# A nanobody against a cyanobacterial methyltransferase

How does a binder grip a surface that offers both exposed backbone and a mixture of charges? That was the problem posed by this site on a type 12 methyltransferase from Cyanophyceae, where a strand lay beside helices carrying acidic, basic and nonpolar side chains. All structures here were modeled, so every binding effect is a prediction rather than a measurement.

The target sequence: MLEANGLASWFKEEQQKTENWYLASSNPYQQSGWGSTPARWRCVREVILTAVNKNGSFLDVGCANGLLLESLIQWASEQKIQLIPYGIDISSRLIELACQRLPDFTNNFAIANALYWRSTTQYDFIHTLLEYVPSQLHSDYIQQLFNTVKQGGRLIISSYSNRSRQQQTFDVVQYLKQLGYPVAGNASTQEEDGWILTRVAWIEKR

The starting nanobody: QVQLQESGGGLVQAGGSLRLSCAASGSVSSDDPMGWYRQAPGKQREFVAISFVEARQYAGSVKGRFTISRDNAKNTVYLQMNSLEPEDTAVYYCNVRGERDNYWGQGTQVTVSA

Co-folded model of the target and the binder:
């Protein structure tokens, strides 16, 4: 009871913080958590596609206003890969924006808490960041999402830096190895001076 | 239209170095990302590195060993490959990310002997 109430309070506070930051403006990049120029959006996010090796479904867990999904679909199609977007987010306001952004896929979006959400559908690719749940639940979170990946599919985990706060990316590769997951691959985006903007790692379902 | 010409491939012993070049002709902007993918026998094509304006992306398997750079005046991207391993053996393909499509070169073979 108390653990469940404390966890619910944690998610409510995180939802409030996200909505305060993301919805402070009508700028679609800010509504996806990005505080820099649109020109840099591609260089710091396209690295996620390194994990995408075939046509398939792509679930973004914590999809915000759907801008990342829209971008990944477009960038993948430029490489002759067709992705079908799916998204969940705890914020109903951000999901509404995602549906407006991707109106042909409205039924593929859901308002849900990522930790408790369960799907009868499996996906070729699932993308998330670990910061969406408390750190003590990371192992359970990863396993839950991995169970929802199709055979031959991939769970993709990203970490973004915050350079203005001197917060470097989380080393997702080392973390997954420490938890005993066989990392199938990884990639990163860095500035010319070596600052890492994004790390991506993925595990593969046999 | 964009045409891509790779060069610099070859045979090298493990621990050695090679530098690949890719010159783009046609409608290429300095803002169009340029980079490299590779395909080893019996494997899927995989990402190696790509150069964006003032940012670089690397596959984890090559980070720290390979460096991508670009000469915008020549519309040419380079891949400096150091500390080569036999697992780096592949055909390396140049890539330009255009506004509506990607463009690919014909590839250059890199072979790393033990």
């Amino acid at each position: 009871m108390l653990e469940a109430n404390g966890l619910a309070s944690w998610f409510k506070e995180e939802q409030q913080k996200t909505e305060n930051w993301y919805l402070a403006s009508s700028n679609p990049y800010q509504q996806s958590g990005w505080g820099s120029t649109p020109a840099r959006w591609r260089c710091v996010r396209e690295v996620i596609l390194t994990a995408v090796n075939k046509n398939g479904s792509f679930l973004d867990v914590g999809c915000a206003n759907g801008l990342l999904l829209e971008s990944l679909i477009q960038w993948a199609s430029e490489q002759k890969i067709q992705l079908i977007p799916y998204g969940i987010d705890i914020s109903s306001r951000l999901i509404e924006l995602a549906c407006q952004r991707l109106p042909d896929f409205t039924n593929n979006f859901a308002i849900a808490n990522a930790l408790y959400w369960r799907s009868t559908t499996q996906y070729d690719f699932i993308h998330t960041l670990l910061e969406y749940v408390p750190s003590q639940l990371h192992s359970d979170y990863i396993q839950q999402l991995f169970n929802t990946v199709k055979q031959g599919g991939r769970l993709i985990i990203s970490s973004y830096s915050n350079r203005s706060r001197q917060q470097q990316t989380f080393d997702v590769v080392q973390y997954l190895k420490q938890l005993g997951y066989p990392v199938a691959g990884n990639a990163s985006t860095q500035e010319e001076d070596g600052w890492i903007l994004t790390r991506v790692a993925w595990i593969e379902k046999r | 239209q964009v045409q891509l010409q790779e060069s610099g491939g070859g045979l090298v012993q493990a621990g050695g170095s090679l530098r690949l070049s890719c010159a783009a002709s046609g409608s290429v902007s300095s803002d169009d990302p340029m980079g490299w993918y590779r395909q080893a026998p019996g494997k899927q094509r995989e990402f190696v590195a790509i150069s964006f304006v003032e940012a670089r992306q690397y596959a984890g398997s090559v980070k720290g060993r390979f460096t991508i750079s670009r000469d915008n005046a020549k519309n040419t991207v380079y891949l400096q490959m150091n500390s080569l391993e036999p697992e780096d053996t592949a055909v390396y393909y140049c890539n330009v990310r255009g506004e509506r499509d990607n463009y690919w070169g014909q590839g250059t073979q890199v072979t790393v002997s033990a």

Numbering ran sequentially along each chain, without an antibody scheme. The nanobody's Arg56, Tyr58 and Gly60 paired, backbone to backbone, with the target's Gln190, Ser188 and Asn186. Its CDR2 loop also met the helix bearing target Arg42, Cys43 and Glu46, while CDR3 reached Arg42, Glu46, Glu78 and Lys80.

Each candidate carried one or two nanobody mutations and was compared with the baseline, the best design up to that point.

## CDR2 between helix and strand

The first candidate, Glu54Asp, was predicted to be tolerated, with no real change. Like the glutamate, the shorter aspartate only grazed target Arg40, Glu191 and Glu192, and it kept the negative charge. Elsewhere, framework Gln44 lost its hydrogen bond to target Asn53. The baseline stood.

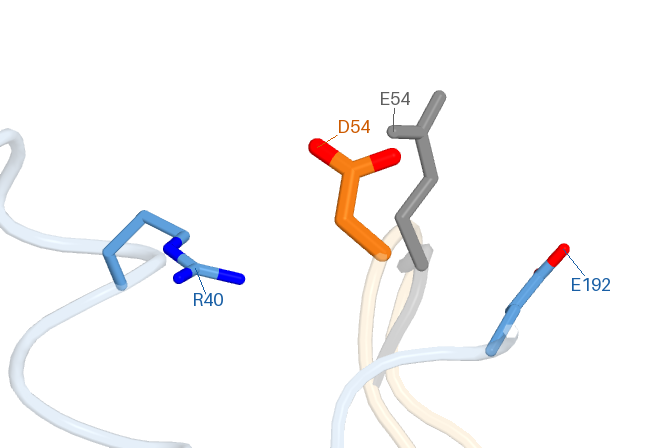
Glu54Asp near target Arg40 and Glu192, with the old side chain gray, the new one orange and target residues blue. In every panel, a dashed line is a polar contact in that particular model; the text goes by what most predictions agree on, which may be fewer bonds.

Phe52Leu was predicted to be damaging. The phenylalanine had rested against target Arg42, Cys43 and Glu46, and with leucine the nanobody could not be placed reliably. Leucine is also hydrophobic, so the helix may have needed the broad, flat face of a ring.

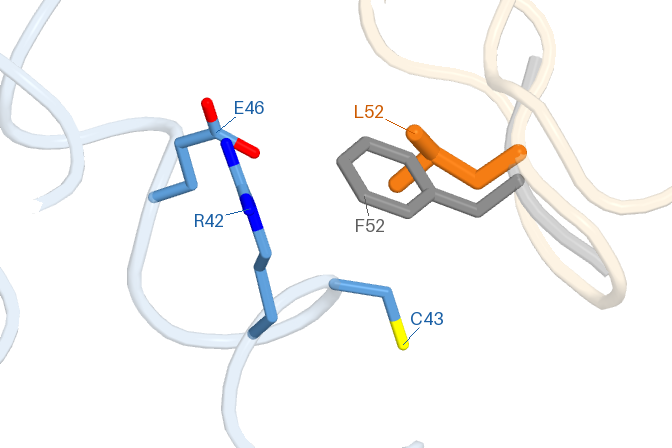
Phe52Leu beside target Arg42, Cys43 and Glu46.

Together, Glu54Gln and Tyr58Gly were predicted to be severely damaging. Glu54 had contributed little contact, whereas Tyr58 had paired with target Ser188 and leaned on Gln190. No dependable binding geometry emerged. Glycine can loosen a strand, which made it the likelier cause, but the pair could not separate the two effects.

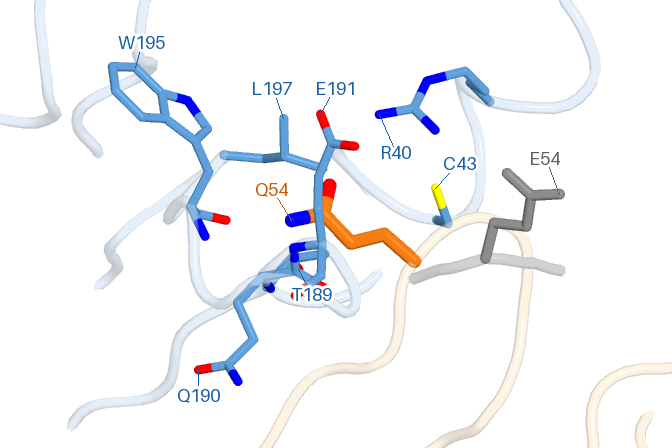
Glu54Gln, laid onto the baseline pose, near target Arg40, Gln190 and Glu191.

Heavy damage was also predicted for Gln57His. The glutamine had hydrogen-bonded to target Thr189 and the backbone of Cys43, and packed against Val47 and Thr189. With histidine, the docking became uncertain. Perhaps a rigid ring was too bulky for this gap between helix and strand.

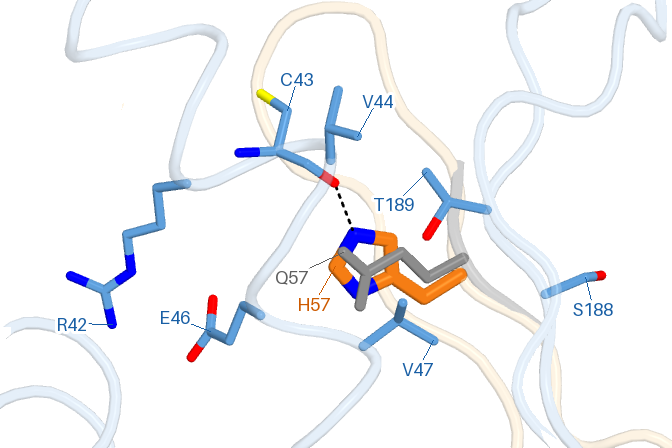
Gln57His among target Cys43, Val47 and Thr189.

## CDR3 at the helix, CDR2 along the strand

In CDR3, Arg97Phe was predicted to be strongly damaging. The arginine had lain against target Arg42 and Glu46, forming a salt bridge with the latter. Phenylalanine removed a positive charge close to Arg42, yet gave no trustworthy complex. The salt bridge apparently outweighed any repulsion.

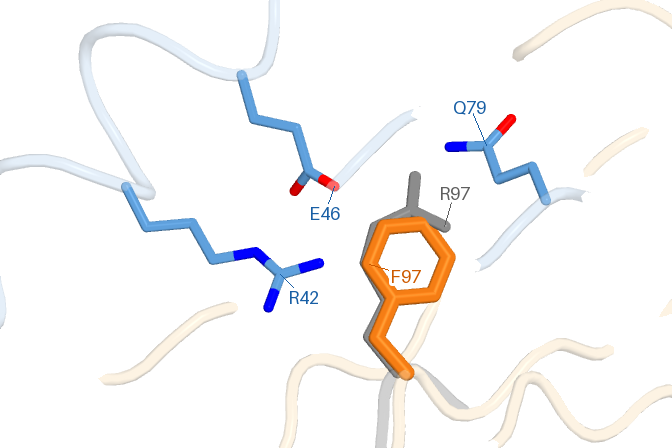
Arg97Phe, laid onto the baseline pose, near target Arg42, Glu46 and Gln79.

The next candidate combined Tyr58Ser with Ala59Tyr and was predicted to be very damaging. It removed the ring beside target Gln190 and added one where alanine had just brushed Asn186 and Ala187. The model settled on no convincing arrangement, and either the loss or the added bulk could have been responsible.

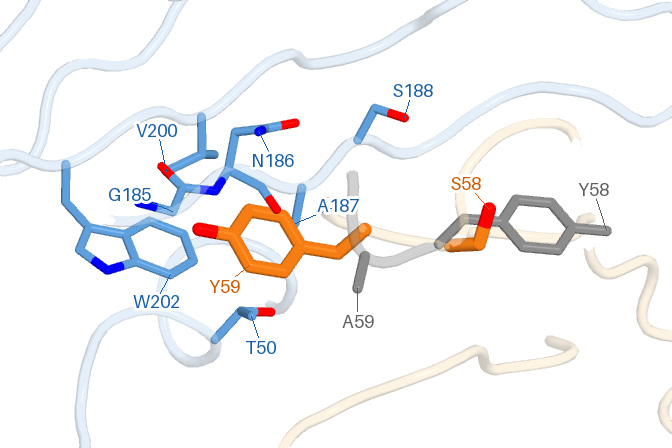
Tyr58Ser and Ala59Tyr, laid onto the baseline pose, near target Thr50, Asn186, Ala187 and Ser188.

Arg97Ile, too, was predicted to be severely damaging, and its position on the target was unresolved. Isoleucine has neither arginine's reach nor a charge to offer target Glu46. Aromatic and aliphatic replacements had now fared alike, suggesting that hydrophobic contact could not replace the ion pair.

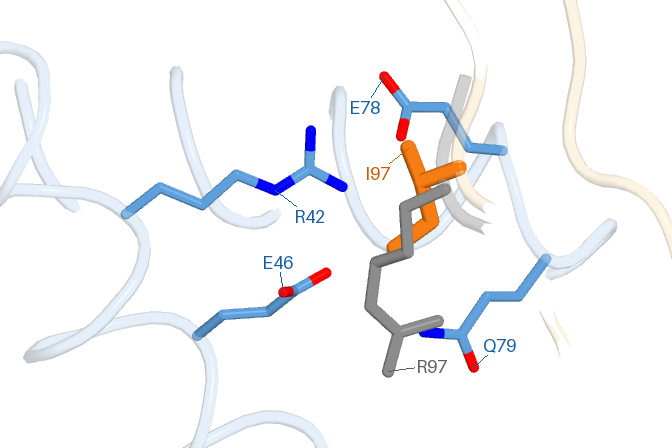
Arg97Ile, laid onto the baseline pose, near target Arg42, Glu46 and Glu78.

For Tyr58Asp, the prediction was a damaging effect. Tyrosine's backbone bond to target Ser188 and its packing against Gln190 gave way to an ill-defined complex. Aspartate has the same backbone groups but, like glycine and serine, is smaller and less suited to a strand. The side chain therefore seemed to matter even where the hydrogen bonding came from backbone.

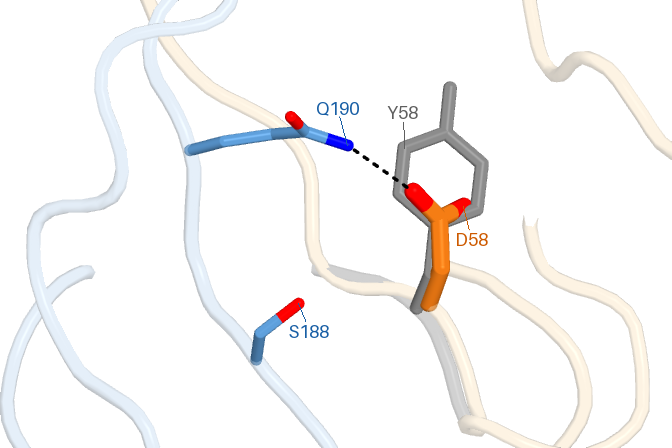
Tyr58Asp beside target Ser188 and Gln190.

## The CDR2 turn and its flanks

Glu54Gly was predicted to be advantageous, and it became the baseline. Where glutamate had made only glancing contact, glycine formed a backbone-to-backbone hydrogen bond with target Glu192, although nanobody Gln44 lost its bond to Asn53. Plausibly, it helped to remove a negative charge near target Glu191 and Glu192, which aspartate had not done, or to give the turn more freedom.

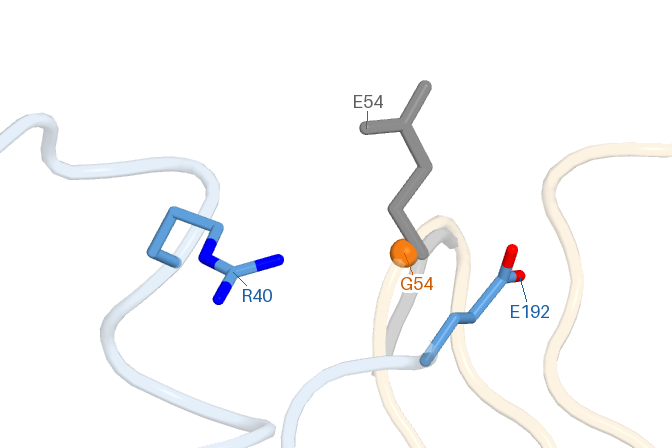
Glu54Gly near target Arg40 and Glu192.

On that background, Arg56Thr with Tyr58Phe was predicted to be advantageous and was carried forward. Both positions kept their backbone bonds, to target Gln190 and Ser188 respectively. Arg56 had already lost its original salt bridge to Glu192 in this baseline, and Phe58 did not retain tyrosine's packing on Gln190. Elsewhere, nanobody Asp101 regained a salt bridge to target Lys80, while nanobody Lys63 came near the like charge of target Arg199. Threonine and phenylalanine both suit strands, which may have helped, but neither could be credited alone.

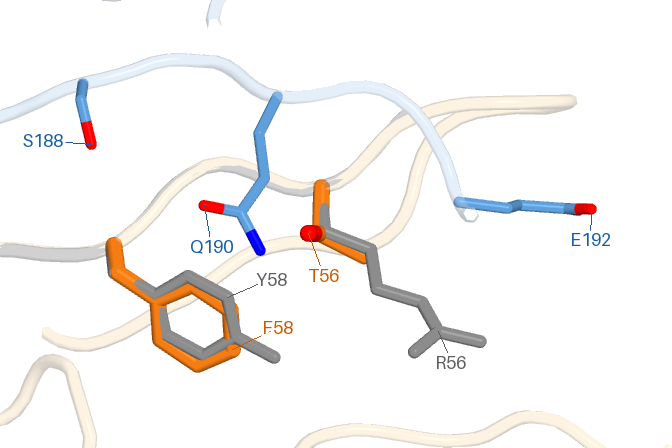
Arg56Thr and Tyr58Phe along target Ser188, Gln190 and Glu192.

Next came Phe52Tyr with Ala59Val, predicted to be advantageous and adopted as the baseline. Tyrosine preserved the ring's contact with target Arg42 and Cys43 and added a hydrogen bond to Glu46, as its hydroxyl allows. Valine skimmed Thr50 as well as Asn186 and Ala187. The new bond was an appealing explanation, though the mutations were never tested apart.

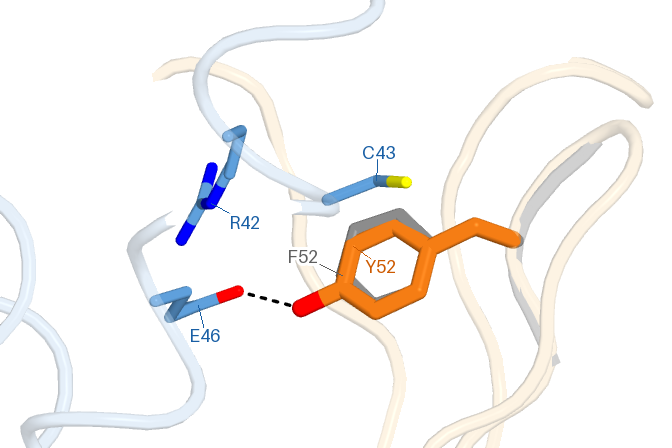
Phe52Tyr against target Arg42, Cys43 and Glu46.

Gln57Ala was predicted to be advantageous, so it joined the baseline. Alanine gave up glutamine's hydrogen bonds to target Cys43 and Thr189 and its contact with Val47, keeping only the packing on Thr189. Meanwhile, nanobody Ala55 came back against Cys43. Taken with the histidine result, this suggested a tight space where a small residue let the loop settle, and where glutamine's bonds had not repaid the cost of fitting it in.

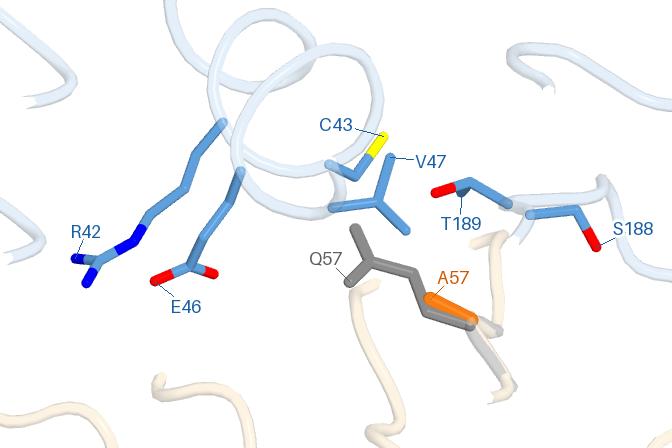
Gln57Ala among target Cys43, Val47 and Thr189.

## CDR2 and CDR3 across the helices

The pairing of Tyr52Met and Asp101Tyr was predicted to be damaging. Methionine kept contact with target Cys43 but lost Arg42 and the bond to Glu46. Tyr101 abandoned the Lys80 salt bridge and found no stable partner. Nanobody Ala55 also slipped off Cys43, Arg97 stopped packing on Glu46, and Asn102 shifted its hydrogen bond to the backbone of target Glu78. The result echoed leucine at position 52, though the second mutation clouded the attribution.

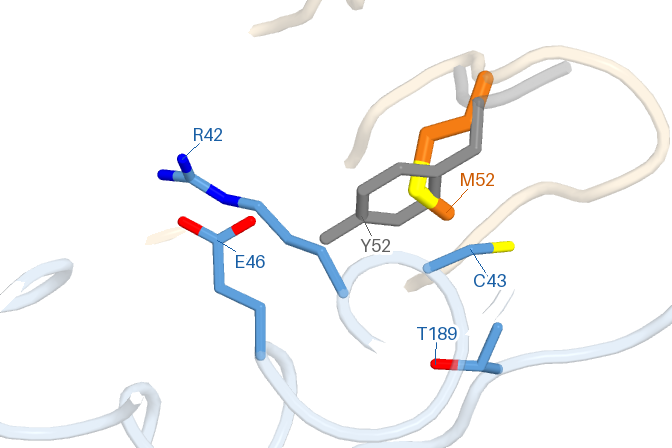
Tyr52Met near target Arg42, Cys43 and Glu46.

Gly54Arg with Val59Ile was predicted to be tolerated, with no clear gain, and was not kept. In this baseline, Gly54 only brushed the target. Arginine restored the backbone bond to Glu192 and packed against it, so that bond did not require glycine. Isoleucine made firmer contact with target Thr50 than valine had. These added contacts did not explain the unchanged outcome.

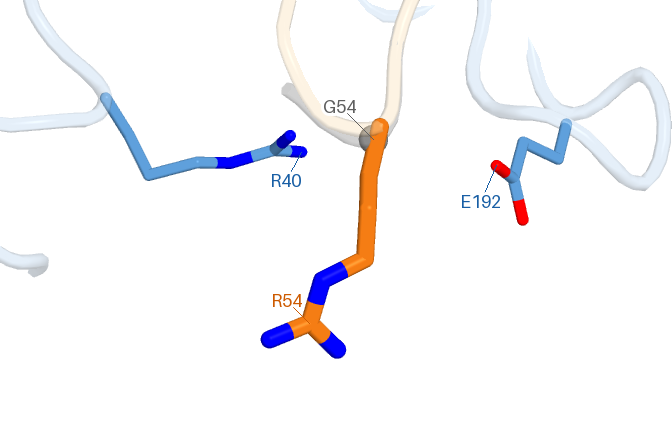
Gly54Arg near target Arg40 and Glu192.

Severe damage was predicted when Tyr52His accompanied Arg97Val. Histidine held only target Cys43, and valine only Arg42, so both the hydrogen bond and the salt bridge to Glu46 disappeared. Nanobody Ala55 lost Cys43, and Asp101 lost Lys80. The earlier Arg97 replacements made valine a likely contributor, leaving histidine's share unknown.

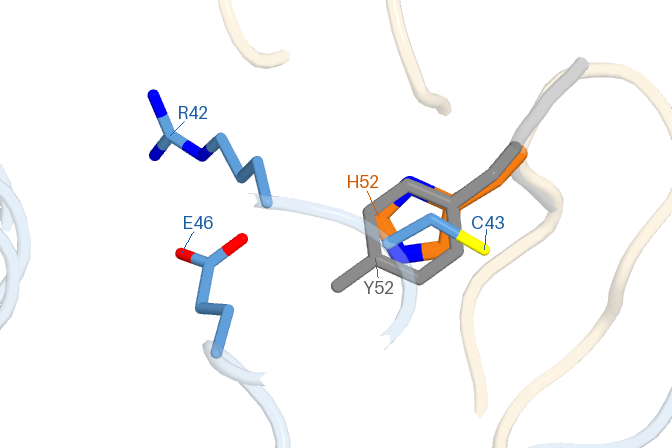
Tyr52His beside target Arg42, Cys43 and Glu46.

Asp101Gly was predicted to be tolerated, leaving matters essentially unchanged and the baseline in place. The salt bridge to target Lys80 vanished, glycine scarcely reached Glu78, and nanobody Asn102 moved its hydrogen bond to the Glu78 backbone. This ion pair thus appeared dispensable, which hinted that the damage from Tyr52Met with Asp101Tyr had come from more than its loss.

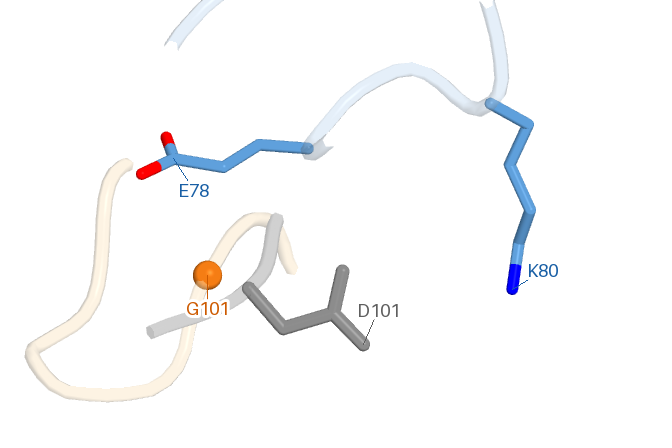
Asp101Gly near target Glu78 and Lys80.

## The interface as a whole

The best design carried Phe52Tyr, Glu54Gly, Arg56Thr, Gln57Ala, Tyr58Phe and Ala59Val, all in CDR2. It was predicted to bind far better than the starting nanobody, with a confidently modeled interface.

Its sequence: QVQLQESGGGLVQAGGSLRLSCAASGSVSSDDPMGWYRQAPGKQREFVAISYVGATAFVGSVKGRFTISRDNAKNTVYLQMNSLEPEDTAVYYCNVRGERDNYWGQGTQVTVSA

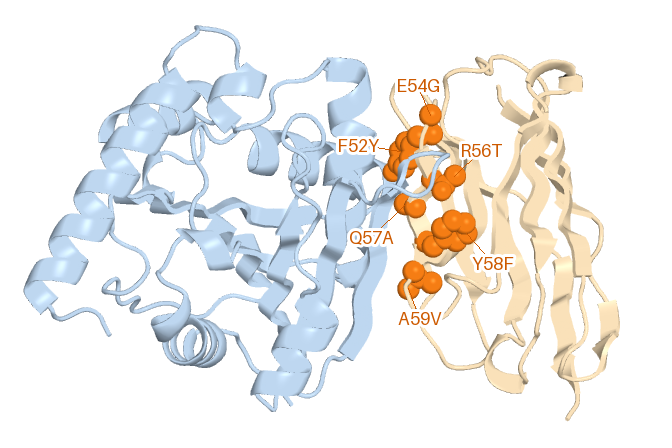
The whole final complex, with the target pale blue, the nanobody pale orange and side chains that differ from the start shown as orange spheres.

What did this target want? The predictions favored backbone pairing from nanobody positions 56, 58 and 60 to target Gln190, Ser188 and Asn186, with strand-friendly threonine at 56 and an aromatic residue at 58. They favored alanine at 57 against target Thr189, glycine over an acid at 54, and a modest aliphatic side chain at 59.

On the helix, they favored a large aromatic ring at 52 and arginine at 97, with both Tyr52 and Arg97 engaging target Glu46. Around this core, nanobody Tyr37, Gln44, Phe47, Ala55, Lys63 and Asn102 supplied contacts that were never tested by mutation, while the charge at 101 seemed optional.

The changes to avoid, by these predictions, were hydrophobic replacements for Arg97, loss of the ring at 52 or 58, and a bulky histidine at 57.